The target was a bacterial MOSC domain-containing protein, possibly a single domain of it: MKQSKVYAVIQGKMAPGVITRDGFLGEDRRNLVDILTTDDGEARRLGYGHQDIARRMVELRDAGLSGLGEFLDVAPHFEVRVDSVRGKLPCPFGDPGIFQKTNTTVRNKRLGREVTYTDLHIHLIGSHGFYEGKGSPFRLEPAELAEVLEAEKGLV

The starting design was a 66-residue minibinder: SNADRLRAAVEELFRQNPGLSEEFKEDVLEMMDEVLEGGGITAEDVEEFVALVMIKIRIFLAKQQQ

Computed backbone of the complex, before any changes:
């Protein structure tokens, strides 16, 4: 798909060494608009809204904050750990604000699965429907993320 | 033409979603004009741009409710 100059500039910020050492796209060579529309289509086909996924990410992160870097039991069947490291990152889409480097690991004991996500992931998903590029070490598949966190399904 | 189809589709999305700000609509129209620049868009290009606009609309409207 053709993409606007605005989206081409945004995608340029996602390259390695611009905002993060590894960038946001890994080996994904698609135009950013194709990445966004494909992941949106998958999430919507499964019944999930991006804002609903992001809200669930915040809920579990907040529930784990009092663990002070160790796993905390979170009812009904989750374990959550929140680690902060030094540094802050801007939004590659140009939104105002700076995002702290906070890692949240959520273990779903019912499914025997876990995911790790950052505060920047929460913002990118909730405000832009962006789950990073395929092959990025920080890529979050929408279906897996929503399933492991047991996000609420939104309106179709 | 596919250019005409794209313009009509975007206009219909705006009509279907009356809560959009004029600023938001102007930004979408600017992106559309950039995509149409140079010509030669396909039916697939129309479908993909419409999908992008729908994503932007849903996020915009969700933020207004918060």
């Amino acid at each position: 798909m053709k993409q606007s100059k605005v989206y081409a500039v945004i995608q340029g910020k996602m390259a390695p060494g611009v905002i993060t050492r590894d960038g946001f796209l890994g080996e994904d060579r698609r135009n950013l608009v194709d990445i966004l529309t494909t992941d949106d289509g998958e999430a919507r086909r499964l019944g999930y809204g991006h804002q609903d996924i992001a809200r669930r990410m915040v809920e579990l992160r907040d529930a784990g904050l009092s663990g002070l870097g160790e796993f905390l039991d979170v009812a009904p069947h989750f374990e959550v750990r929140v680690d902060s490291v030094r540094g802050k990152l801007p939004c590659p889409f140009g939104d105002p604000g700076i995002f702290q480097k906070t890692n949240t690991t959520v273990r779903n004991k019912r499914l025997g699965r876990e995911v790790t996500y950052t505060d920047l992931h929460i913002h990118l998903i909730g405000s832009h429907g962006f789950y990073e590029g395929k092959g990025s070490p920080f890529r979050l598949e929408p279906a897996e993320l929503a399933e492991v966190l047991e996000a609420e399904k939104g309106l179709v | 033409s596919n250019a005409d189809r794209l313009r009509a589709a975007v206009e219909e999305l705006f009509r279907q979603n009356p809560g959009l700000s004029e600023e938001f609509k102007e930004d979408v129209l600017e992106m559309m004009d950039e995509v149409l620049e140079g010509g030669g868009i396909t039916a697939e290009d129309v479908e993909e741009f419409v999908a992008l606009v729908m994503i932007k609309i849903r996020i915009f409207l969700a933020k207004q409710q918060q």

The site was largely helical. Binder helix 2 lay against target Ser4, Lys5 and Tyr7, while helix 3 ran from target Met1 past Val33, Thr37, Asp40 and Arg44 to Gln51, Ser127 and His128. All structures were computed, and every verdict on binding came from a predicted interface, not a measurement. Each candidate was made from the template, meaning the best design so far.

The first candidate combined glutamate 34 to histidine, lysine 56 to arginine and isoleucine 59 to valine, and was predicted to be severely damaging. On helix 2, Glu34 had rested against target Ser4 and hydrogen-bonded to the Lys5 backbone. On helix 3, Lys56 had grazed target Tyr7 and Ile59 had covered Ser127 and His128. The variant could not be placed reliably, and no single edit could be blamed.

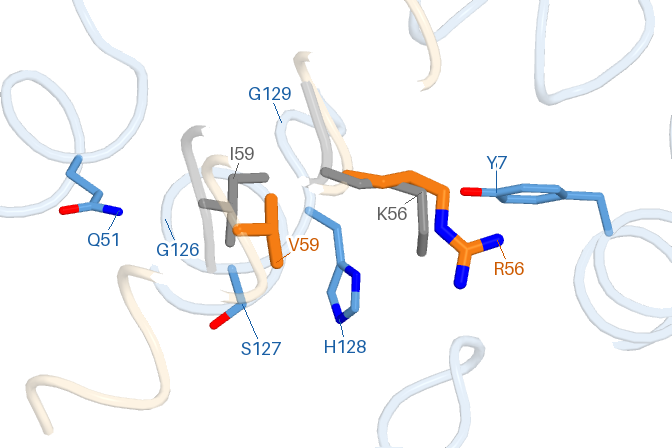
Isoleucine 59 to valine and lysine 56 to arginine near target Tyr7, Ser127 and His128, with old side chains gray, new ones orange and target residues blue. The close-ups each come from a single predicted structure, whose polar contacts are dashed; the text follows the consensus of the predictions, so the two can differ.

Glycine 39 to aspartate, in the loop before helix 3, was predicted to be neutral and was not kept. Both residues hydrogen-bonded to target Lys2 through their backbone, which probably explains why adding a side chain mattered little.

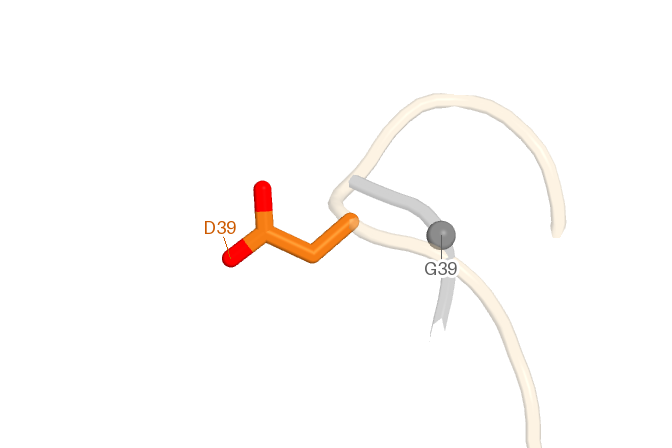
Glycine 39 to aspartate, with no target residue near enough to be drawn.

Aspartate 45 to arginine, on helix 3, was computed to be unfavorable. Asp45 had only brushed target Met1 and Lys2, yet the variant had no dependable pose. A long, positive side chain may be poorly suited to the neighborhood of that lysine.

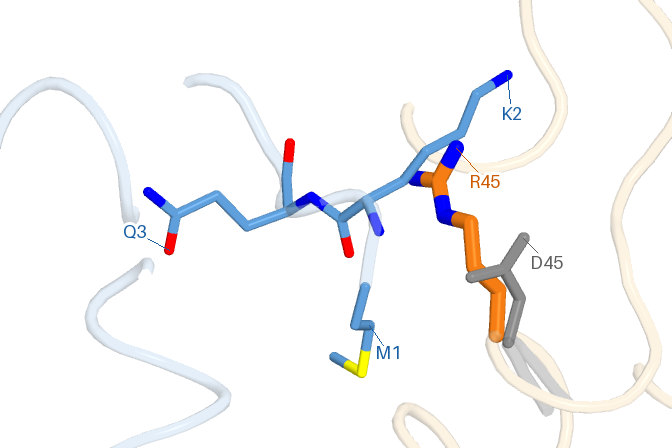
Aspartate 45 to arginine, overlaid on the template's pose beside target Met1, Lys2 and Gln3.

Alanine 51 to glutamine, further along helix 3, was predicted to be tolerated without gain, so the template stood. Either residue made only glancing contact with target Thr37, and the longer amide found no new partner.

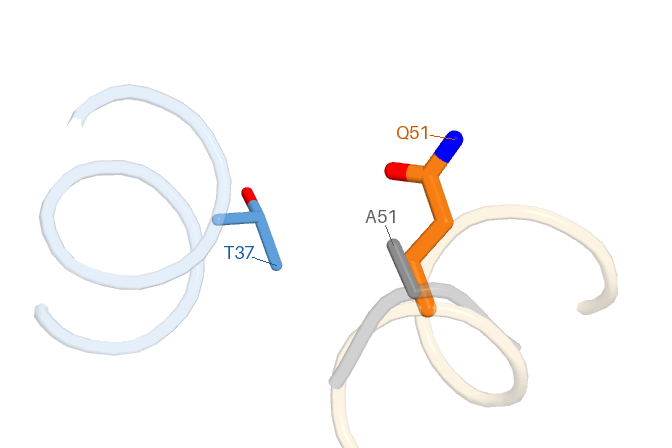
Alanine 51 to glutamine beside target Thr37.

On helix 2, methionine 31 to phenylalanine was predicted to diminish binding. Met31 had nestled against target Ser4 and Tyr7, whereas the variant gave no trustworthy complex. A bulky, wholly nonpolar ring may have fitted this spot less well than flexible methionine.

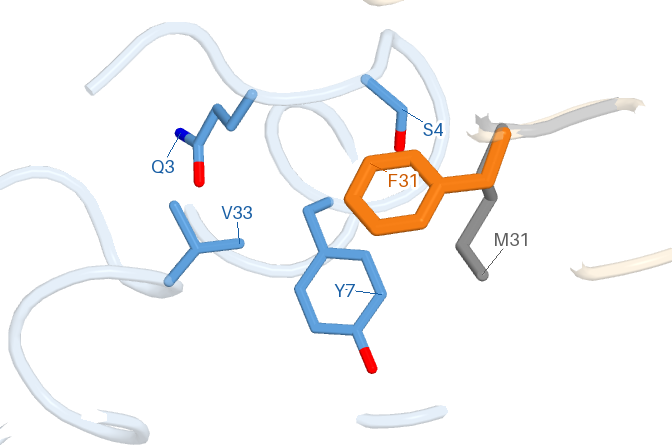
Methionine 31 to phenylalanine, overlaid on the template's pose near target Ser4, Tyr7 and Val33.

Methionine 31 to histidine was predicted to be neutral and was not adopted. The smaller, polar ring kept the packing with target Ser4 and Tyr7 and added a hydrogen bond to Ser4. However, binder Glu34 lost its bond to the target Lys5 backbone, so gain and loss may have canceled.

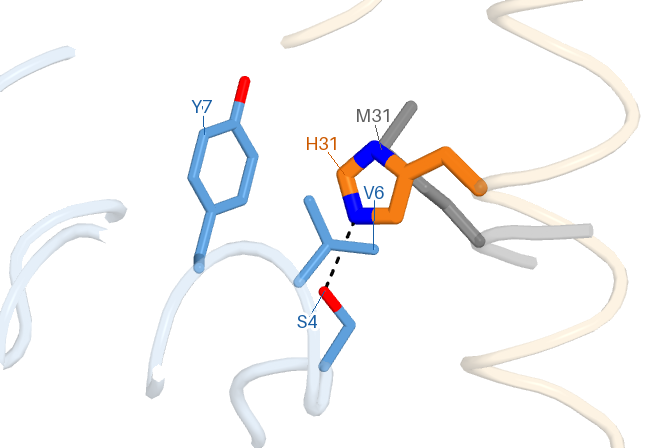
Methionine 31 to histidine beside target Ser4, Val6 and Tyr7.

Arginine 58 to isoleucine, on helix 3, was computed to be highly unfavorable. Arg58 had formed a salt bridge with target Asp40 and lain against Arg44 despite their like charges. Isoleucine cannot pair with an acid, a plausible reason why no convincing pose emerged.

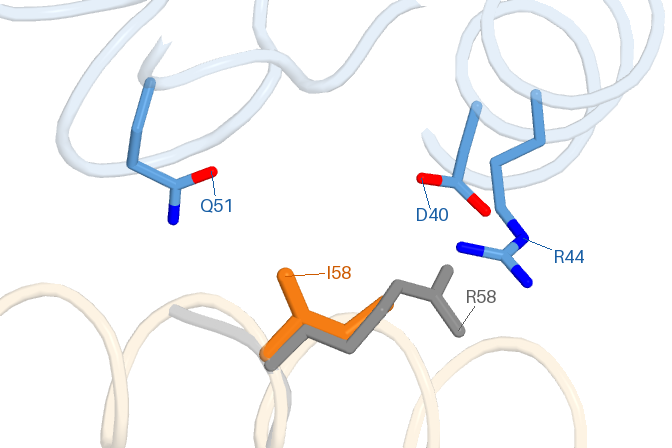
Arginine 58 to isoleucine, superimposed on the template's pose near target Asp40, Arg44 and Gln51.

The edit of glutamate 34 to valine was predicted to be deleterious. Glu34 had packed along target Ser4 and Lys5 and bonded to the latter's backbone, while the variant's placement was uncertain. Valine's short, branched side chain cannot accept a hydrogen bond and suits helices less well, and either property could have contributed.

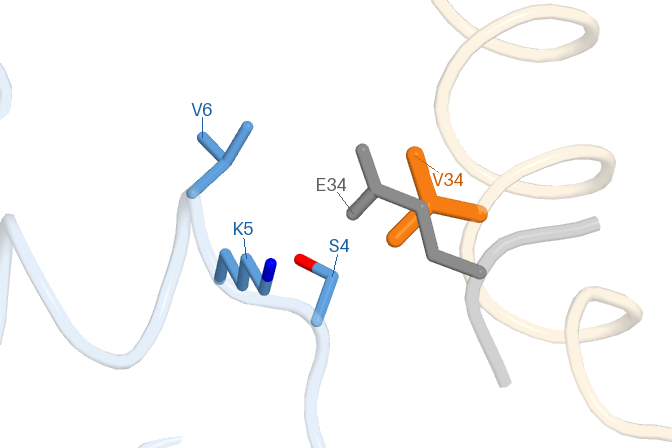
Glutamate 34 to valine beside target Ser4, Lys5 and Val6.

Arginine 58 to lysine was predicted to diminish binding. The positive charge remained, but a well-defined complex did not. This suggested that arginine's reach and flat guanidinium group mattered for bridging to target Asp40 while lying against Arg44.

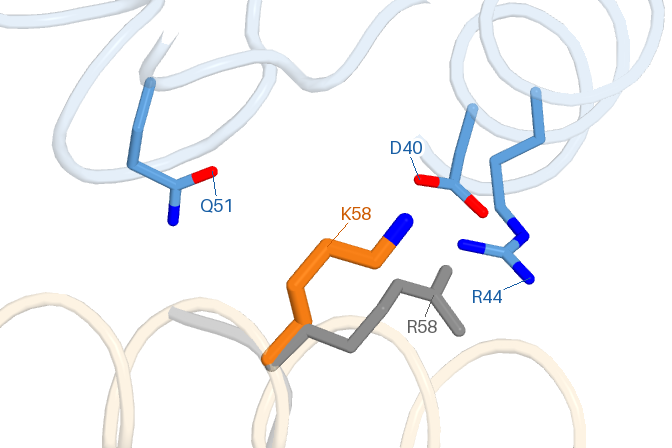
Arginine 58 to lysine, overlaid on the template's pose near target Asp40, Arg44 and Gln51.

For isoleucine 55 to asparagine, on helix 3, the computed effect was unfavorable. Ile55 had pressed against target Thr37 and Asp40, and the variant lacked a reliable pose. A smaller, polar residue probably gave up useful nonpolar packing.

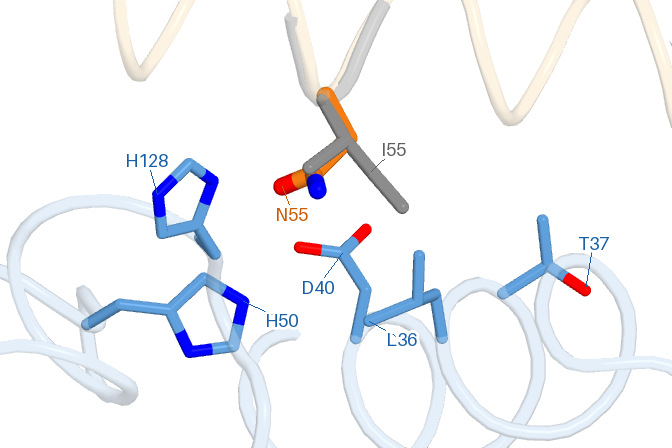
Isoleucine 55 to asparagine, superimposed on the template's pose near target Leu36, Thr37 and Asp40.

Isoleucine 55 to leucine was predicted to boost binding, and this candidate replaced the starting design as the template. Leu55 stayed against target Asp40 but traded Thr37 for Leu36, while binder Leu52 picked up Thr37. Moving the side chain's branch outward apparently let it reach a hydrophobic partner without leaving Thr37 uncovered.

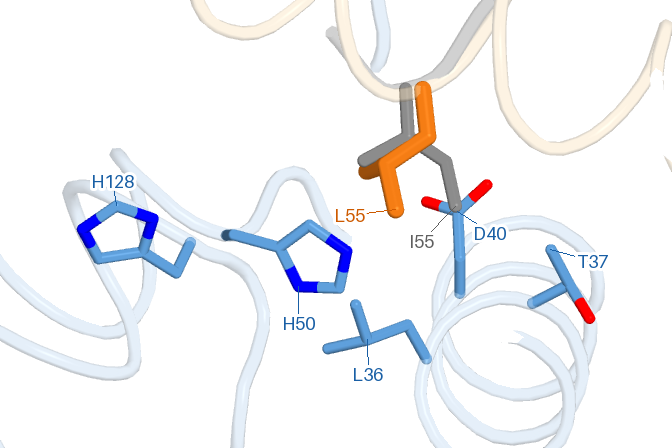
Isoleucine 55 to leucine among target Leu36, Thr37, Asp40, His50 and His128.

Methionine 31 to leucine was predicted to be strongly deleterious on this template. Methionine had lain against target Ser4 and Tyr7, but the variant could not be positioned with confidence. The two residues are similar in size and hydrophobicity, and the contacts did not explain so large a loss.

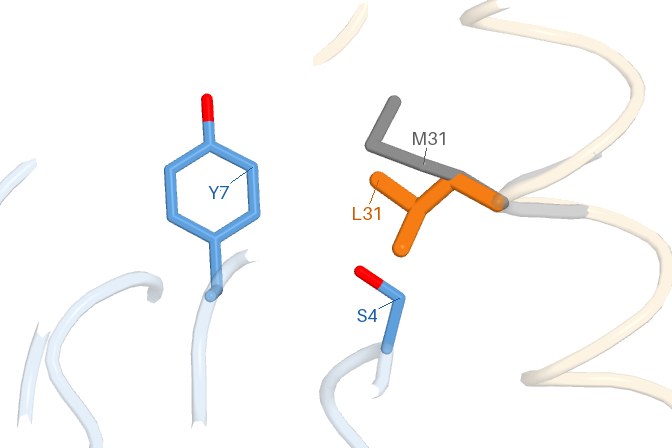
Methionine 31 to leucine, overlaid on the template's pose beside target Ser4 and Tyr7.

Leucine 52 to alanine, on helix 3, was predicted to diminish binding sharply. Leu52 had spanned target Tyr7, Val33 and Thr37, linking two parts of the site. A lone methyl group probably left that largely nonpolar patch unfilled, and no credible pose remained.

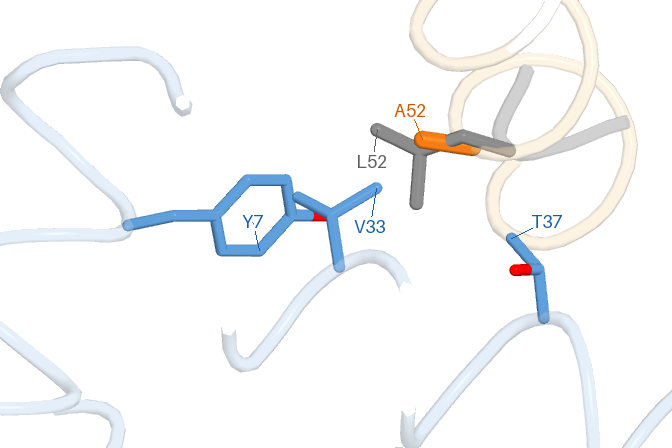
Leucine 52 to alanine facing target Tyr7, Val33 and Thr37.

Valine 35 to glutamine, on helix 2, was predicted to be advantageous and joined Leu55 in the template. Valine had sat against target Lys2, whereas glutamine only skimmed Met1 and Lys2. The gains lay nearby: the backbone of binder Glu34 hydrogen-bonded to target Lys2, binder Glu48 bonded to the Met1 backbone, and binder Phe49 packed against Met1. The edit may have let the target's N-terminal segment settle more closely onto the binder.

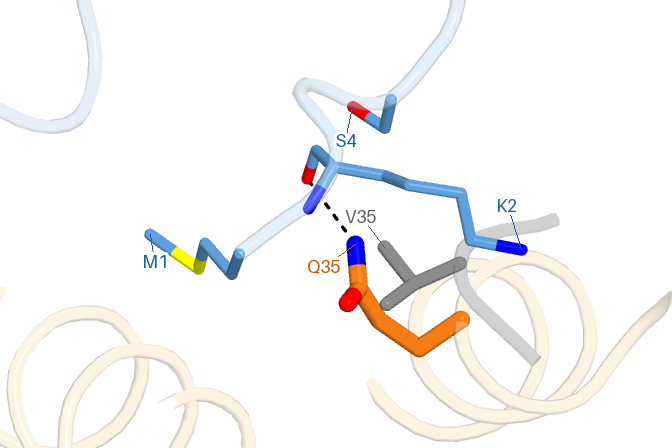
Valine 35 to glutamine beside target Met1, Lys2 and Ser4.

Together, glutamine 35 to valine, alanine 51 to glutamine and leucine 55 to glutamine were computed to be very unfavorable. The binder adopted a different pose. Val35 packed against target Val6 and made a backbone hydrogen bond to Lys5, replacing the light contacts with Met1 and Lys2. Binder position 51 lost its packing on target Thr37, and Gln55 bonded to the target Ser127 backbone instead of covering Leu36 and Asp40. The earlier asparagine result made polarity at position 55 a suspect, although this candidate did not isolate it.

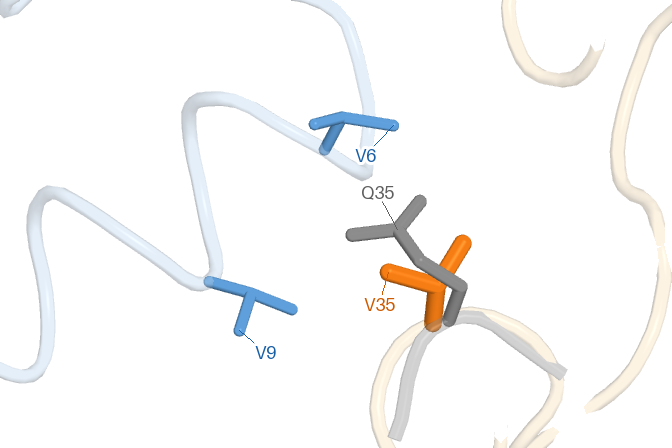
Glutamine 35 to valine near target Val6 and Val9, with the old binder superimposed on the new pose.

The combination of glutamate 26 to glutamine, methionine 31 to leucine and methionine 54 to glutamate was predicted to be beneficial, and all three edits entered the template. Positions 26 (helix 2) and 54 (helix 3) had no persistent target contact before or after, and Leu31 lay against target Tyr7 as methionine had. The contacts therefore did not explain the gain. Since Leu31 alone had fared very poorly on an earlier template, its effect seemed to depend on context, whether Gln35, the accompanying edits or both.

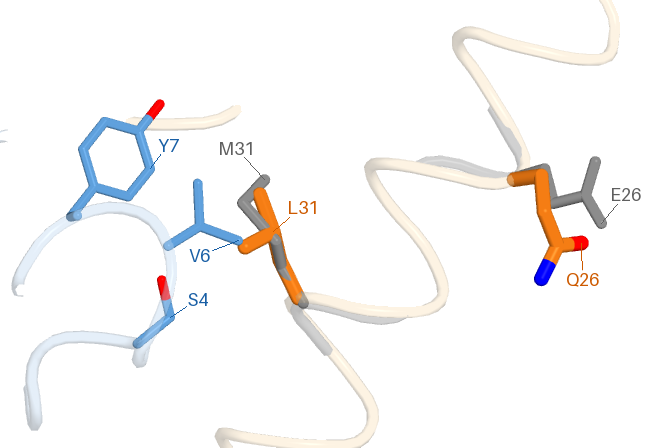
Methionine 31 to leucine and glutamate 26 to glutamine, shown with target Ser4, Val6 and Tyr7.

That candidate was the best overall and was predicted to bind far better than the start. It carried Gln26, Leu31, Gln35, Glu54 and Leu55: SNADRLRAAVEELFRQNPGLSEEFKQDVLELMDEQLEGGGITAEDVEEFVALVELKIRIFLAKQQQ

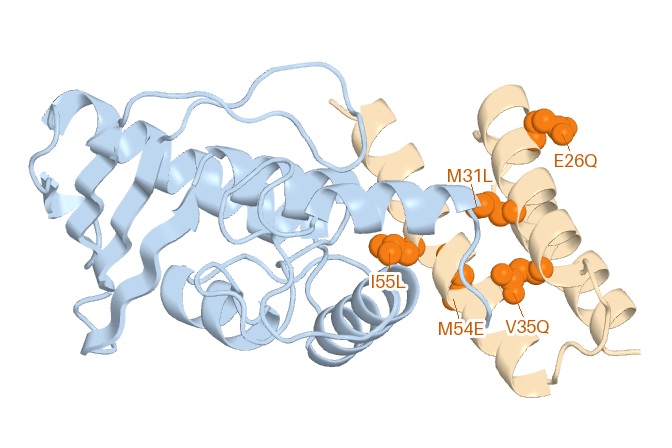
The whole final complex, with the target pale blue, the binder pale orange and side chains that differ from the start as orange spheres.

Against this target, the predictions favored a nonpolar center on binder helix 3, with leucine at 52 covering target Tyr7, Val33 and Thr37 and leucine at 55 reaching Leu36. Beside it they favored arginine at 58, paired with target Asp40. Binder Ile59 covered target Ser127 and His128, though it was never tested alone. At the other end, they favored polar side chains able to bond to the target's N-terminal backbone: in the confidently modelled final complex, binder Glu34 reached Lys5, Gln35 reached Lys2, and Asp45 and Glu48 reached Met1. Position 31 could meet target Tyr7 with methionine, histidine or, in the final context only, leucine, so edits there need rechecking on each template. The predictions argued against shrinking Leu52, making position 55 polar, replacing Arg58 even with lysine, or placing phenylalanine at 31, valine at 34 or arginine at 45.